# Reading a minibinder's interface with an Hpt domain

A histidine with a phenylalanine beside it marks one flank of a largely helical site on the target, an Hpt domain-containing protein from Flavobacteriaceae. Nothing here was measured experimentally; the structures and binding effects are all computational predictions.

Target sequence: MVKNDCFSSEIVDLSFLNEHLSFDMEQYSQMISLFLDQSKEKMVELKENVENEDFPAIKATAHFLKSSFTIMGLKSNYLLVEMETESLNGKDIEKINDLFDRVEDNYSKSIDEYKKILAAI

Starting binder: QLLKKIKKIVRSLTYTVEDKNGDEVESQPFVLIKSIGDKAEIKVLYADKDGNAKALPPITPPIEDLDGLELDIDGVPVVLRAEDILKAQ

Backbone model:
């Protein structure tokens, strides 16, 4: 490993990926690319599920994104947990819309950060 | 299928298991595979049931043993299949 291959960010928590991938920038870049591709599709799906008030689909899609957000260090994964819980219990669509807007804001900043990291590899 | 030709791949696997209440939950580990001669270094990154990022200790099985390899991810057996490894390459 060359010195200074680790990345830092104030937007995403890279400590987990740096610990496990800093020795292999090819796999690091492949993981980022896979995340960007999958998450884009799932975020569109989540938005549609919220617009349609499809609570079972909101739960399933939020659960899916929660795993990848956790691994990739996005700081909004707790909002996905709240969306999942709300879709099962209260089903307050206004609260779910607010949670989704906050997820989408953090996600947009996070993917911009990862695109910069990907270009630097 | 020639798993021996892989160099480096990353896969996101999706599998469904039952939790203790009988409810289906999806798990989505990332499996990172790098060939080292006739062996493969396997790294697995996942989110555990408490919402924490975790990694399995790396293993280096022979490449011919990858199809059918059982991984214990957060107490859940997950079987790696050659078709899942090869489909993006």

The 89-residue binder met the target with four strands. All mutations were in the binder, each variant being built on and compared with the best design so far.

## The acidic loop and the patch around target F16

According to the prediction, K8Y with K34Y left the binder about as good at holding the target. Both lysines had formed salt bridges to target D24, and K8 also to target E26. Y8 hydrogen-bonded to D24, while Y34 found no steady partner, so those charge pairs seemed dispensable.

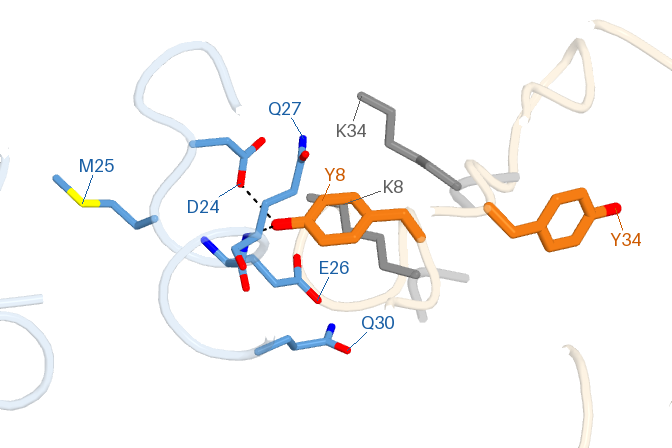
K8Y and K34Y near target D24, E26 and Q27, with old side chains gray, new ones orange and target residues blue. Here and below, any dashes link polar atoms that lie close in one sampled model; the text follows the consensus of the predictions, so the two can differ.

Predicted binding held with L45F and A55S. On strand 3, F45 kept the leucine's contacts with target F16, H20 and M31 and added L21 and I71, while S55 packed as the alanine had. The wider hydrophobic contact brought no evident benefit.

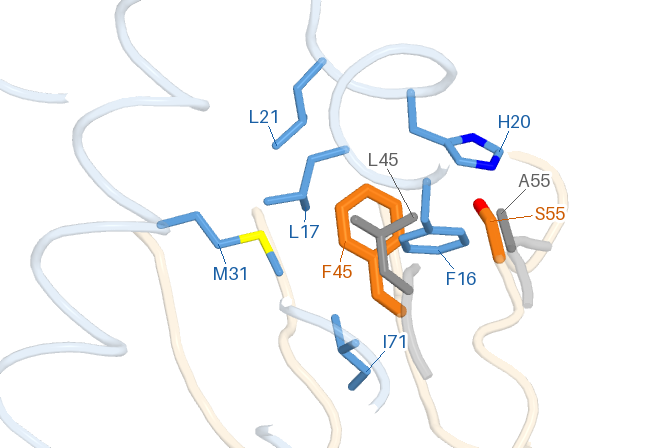
L45F and A55S with target F16, H20, L21, M31 and I71.

The K34H, A55R variant was modelled to bind about as tightly as the start. H34 gave up the bridge to target D24, and R55, on strand 4, touched target H20 but no longer F16. Both positions appeared tolerant.

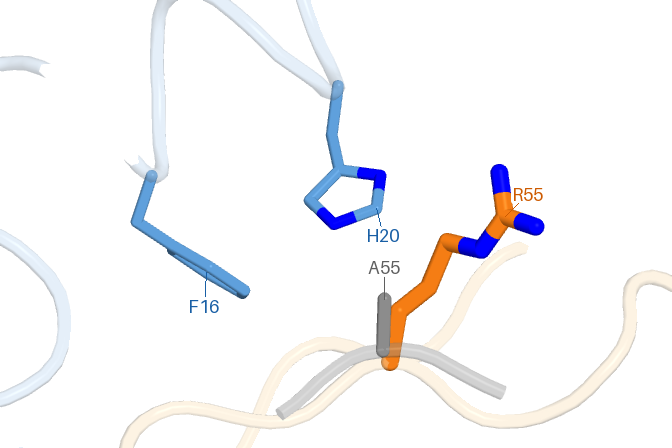
A55R beside target F16 and H20.

Q28N with A47L made the binder no better or worse in the prediction. The shorter N28 lost the hydrogen bond to target Q38 but stayed against F64. L47 added packing on target K66, though a leucine cannot complement its charge.

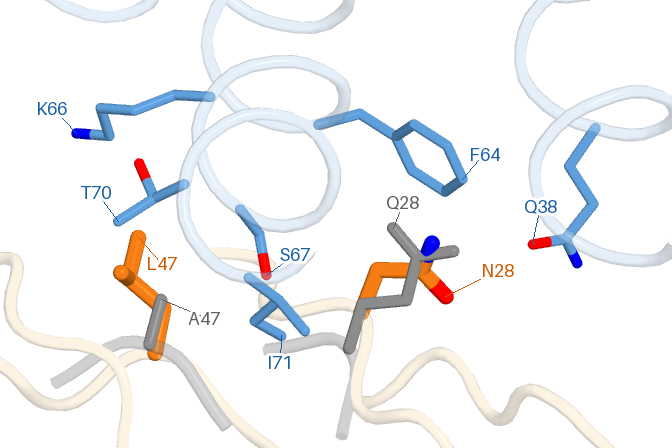
Q28N and A47L with target Q38, F64, K66, S67 and T70.

Computed binding worsened with L32E and L45F, so the starting design remained the best. E32 lost the leucine's contact with target L21. Since F45 had been tolerated earlier, I suspected the carboxylate placed near that hydrophobic residue, though it was never tried alone.

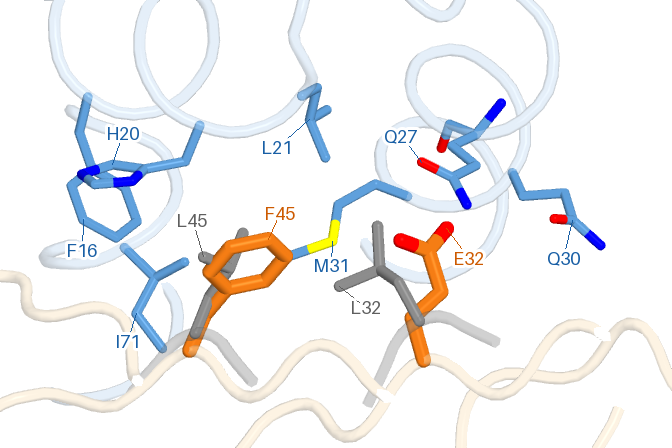
L32E and L45F with target F16, H20, L21, Q27 and M31.

## Around target K66 and T70

The A47E, P62D variant was predicted to bind more tightly and became the best design so far. Where alanine had simply packed on target S67 and T70, E47 added a salt bridge to K66 and a hydrogen bond to T70. Loop position 62 made no steady contact before or after, making the glutamate the likelier, though unproven, cause.

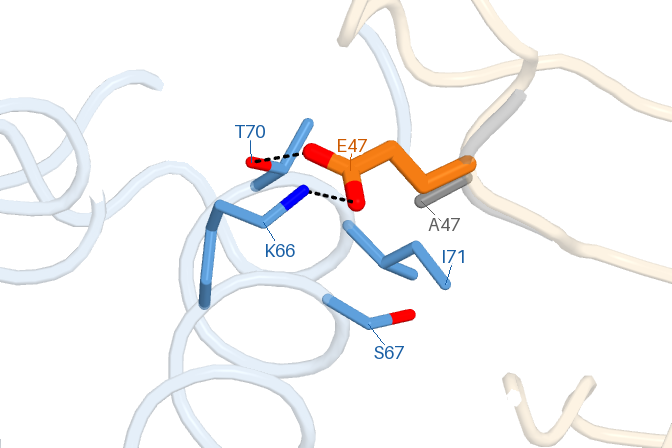
A47E facing target K66, S67 and T70.

According to the prediction, adding R11F and S27D made little difference. Binder R11 had hydrogen-bonded to target Q38 and S68, whereas F11 only grazed L34. D27 gained a hydrogen bond to target H63, so a loss and a gain may have cancelled.

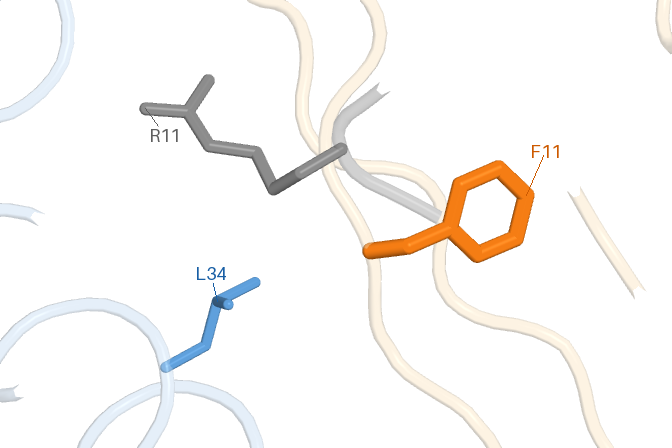
R11F near target L34, with the old binder laid onto the new pose.

Predicted binding worsened sharply with L45D and A53Y. Binder L45 and A53 had both rested on target F16, but this variant could not be placed reliably, leaving no new contacts to read. A charge on a hydrophobic patch and a ring replacing a methyl were both plausible causes.

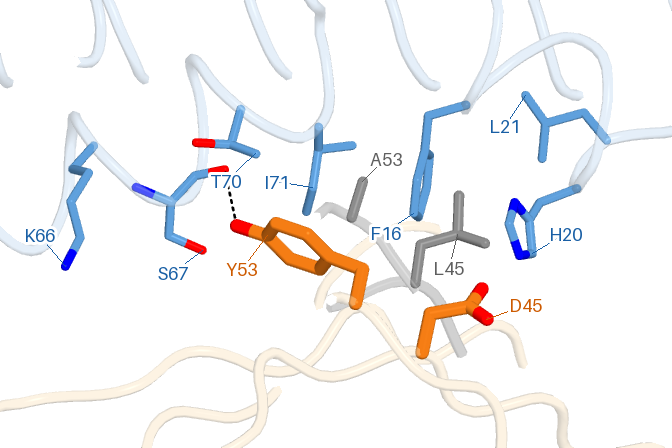
L45D and A53Y with target F16, H20, T70 and I71.

The Y46I, A53L variant was expected to bind less tightly. Position 46 only brushed target I71 either way. L53 added packing on I71, but binder E47 came off target S67 and binder A55 off F16, as though the extra bulk had propped the surfaces apart.

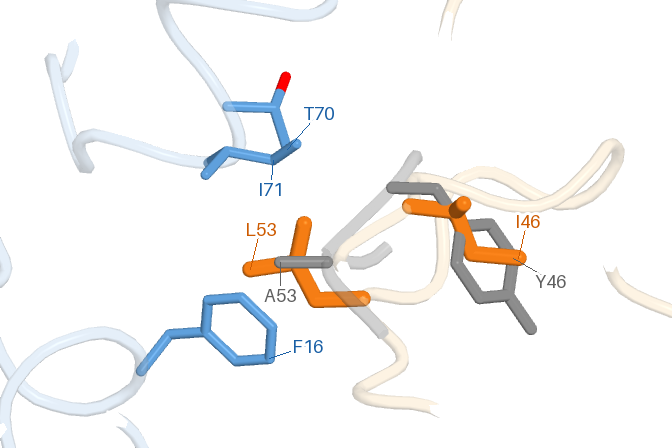
Y46I and A53L with target F16, T70 and I71.

Y46A with N52E made the binder worse at holding the target in the model. Before and after, these positions scarcely reached target I71 and T70, respectively, so their contacts did not explain it. Binder Y46 may have supported its own sheet.

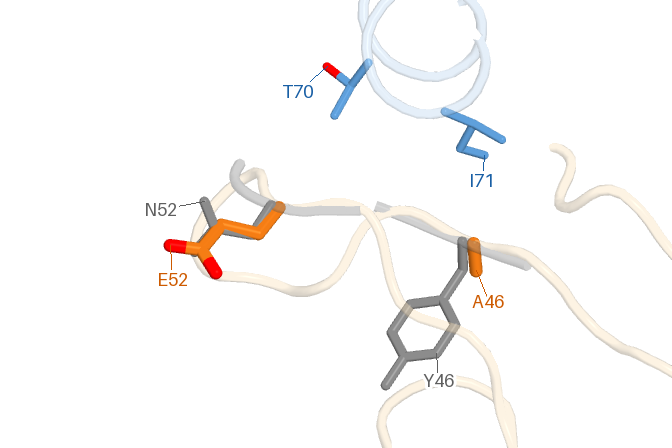
Y46A and N52E near target T70 and I71.

Computed binding also worsened with Q28M and E47D. M28 packed on target F64 as the glutamine had. D47 kept the bridge to target K66 but lost the hydrogen bond to T70, suggesting that glutamate's reach mattered as well as its charge, although M28 could have contributed.

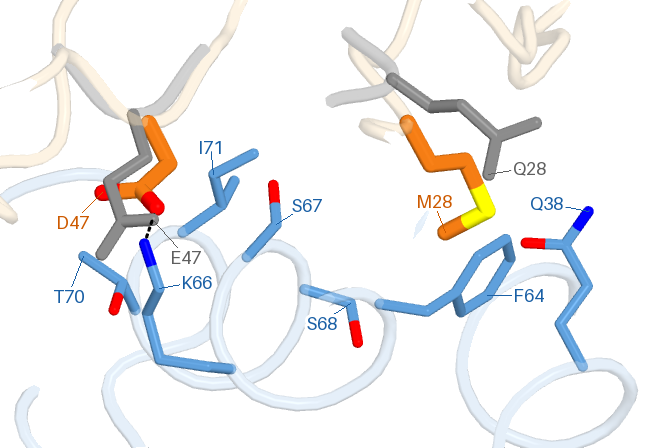
Q28M and E47D with target F64, K66, S67 and T70.

## From target H63 across to M31

The S27N, P29A variant was predicted to bind more tightly and became the best design so far, retaining E47 and D62. On strand 2, the serine had hardly reached target H63 and S67; N27 hydrogen-bonded to the first and packed on the second. A29 only skimmed target I71, but replacing proline restores a backbone NH and may have steadied the strand. Either could have helped.

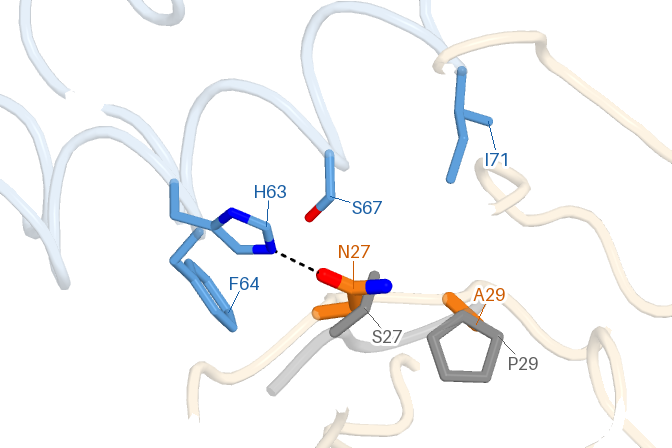
S27N and P29A with target H63, S67 and I71.

According to the prediction, F30M with L45Q weakened the binder's hold. Binder F30 had spanned target M31, L34, S68 and I71; M30 kept only M31 and picked up F35. Polar Q45 retained target F16 but lost H20 and M31. Together they probably thinned the hydrophobic centre.

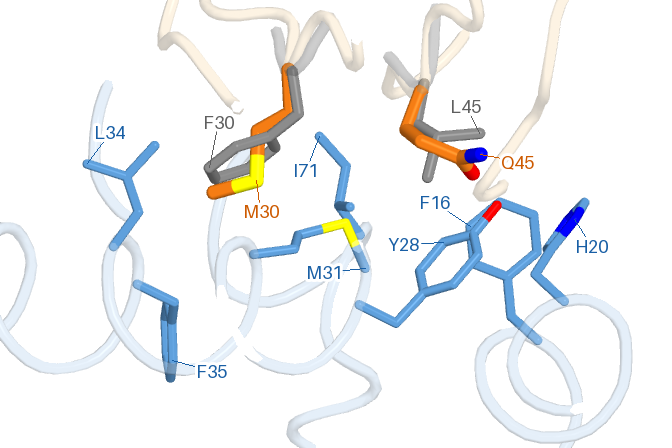
F30M and L45Q with target F16, H20, M31, L34, F35 and I71.

Modelled binding fell steeply with K34S and A53F. S34 traded the bridge to target D24 for a hydrogen bond to Q27. F53 left target T70 and lay against F16, L17 and I71. Because binder K34 had been replaced harmlessly before, the bulky ring was the stronger suspect.

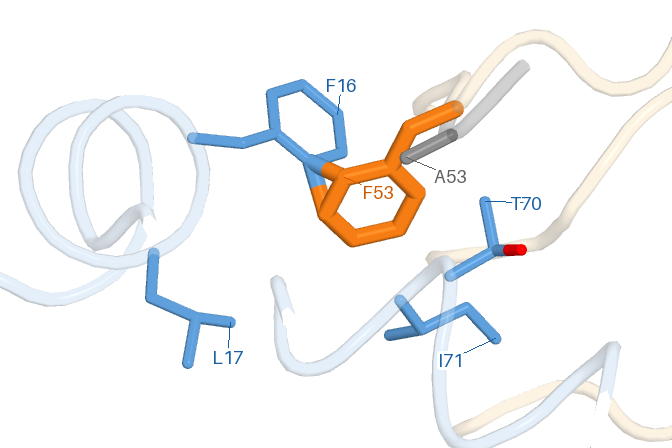
A53F among target F16, L17, T70 and I71.

The L32N, K34M variant was expected to bind about as tightly as the best design so far. N32 kept only glancing contact with target L21 and Q27, and M34 lost the bridge to D24. Binder L45 now reached target L21, perhaps compensating. The earlier trouble with L32E thus looked more a matter of charge than of losing leucine.

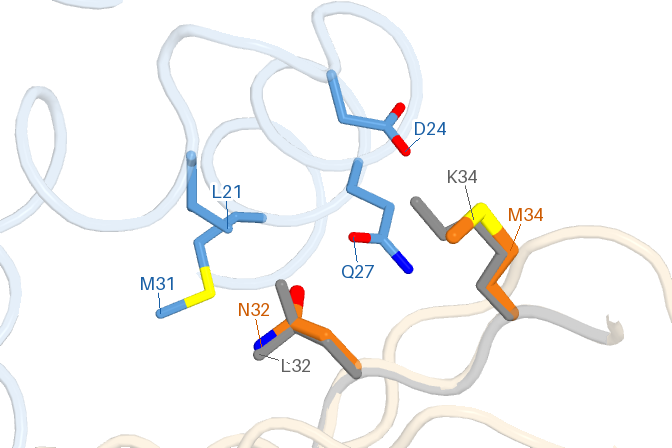
L32N and K34M with target L21, D24, Q27 and M31.

V10R with A53V made the binder far worse in the prediction. On strand 1, V10 had packed on target Q27, Q30 and M31. R10 reached instead toward target S33 and L34, gaining a salt bridge to D37 but losing a backbone hydrogen bond to Q30. V53 added target I71, as L53 and F53 had. Displacement at position 10, crowding at 53, or both could have been responsible.

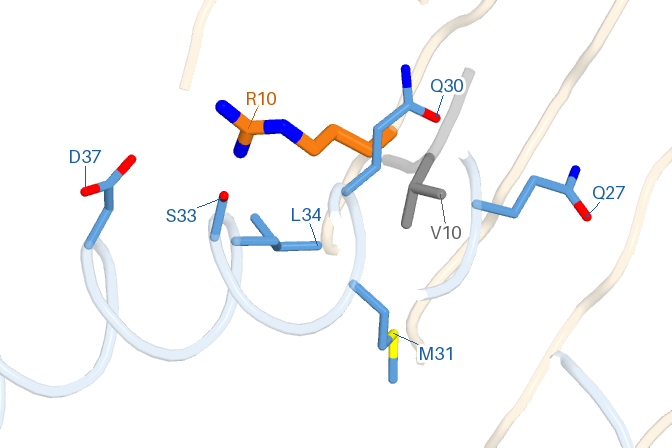
V10R with target Q27, Q30, M31, S33, L34 and D37.

## What the target wants from a binder

The best design overall carried S27N, P29A, A47E and P62D, and its predicted binding was far better than the start's, with a confidently modelled interface.

Final binder: QLLKKIKKIVRSLTYTVEDKNGDEVENQAFVLIKSIGDKAEIKVLYEDKDGNAKALPPITPDIEDLDGLELDIDGVPVVLRAEDILKAQ

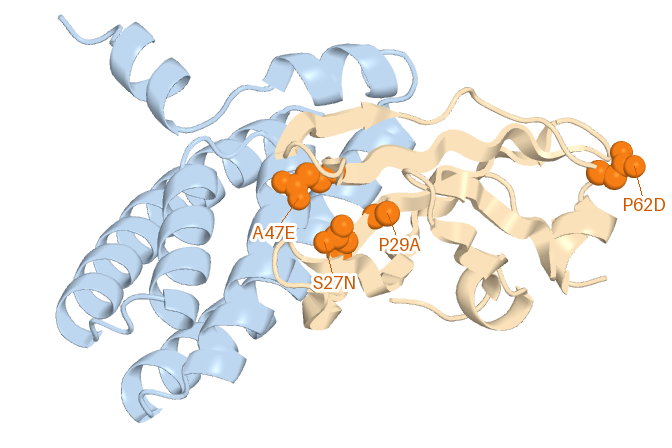
The final complex, with the target pale blue, the binder pale orange and side chains that differ from the start as orange spheres.

With mutations always paired, the single-position lessons remained inferences. The predictions favored a hydrophobic centre of binder V10, F30 and L45 over target M31 and its neighbors, with phenylalanine also tolerated at 45. At the polar flank, they favored binder E47 reaching target K66 and T70, and binder N27 meeting target H63, accompanied by alanine at 29.

They also favored keeping binder Y46 and leaving position 53 as alanine against target F16 and T70, since every variant with a larger residue there was predicted to bind less well. Binder positions 34 and 55 were forgiving. The changes to avoid appeared to be bulk at 53, polar side chains at 45, a long charged one at 10 and an acid at 32.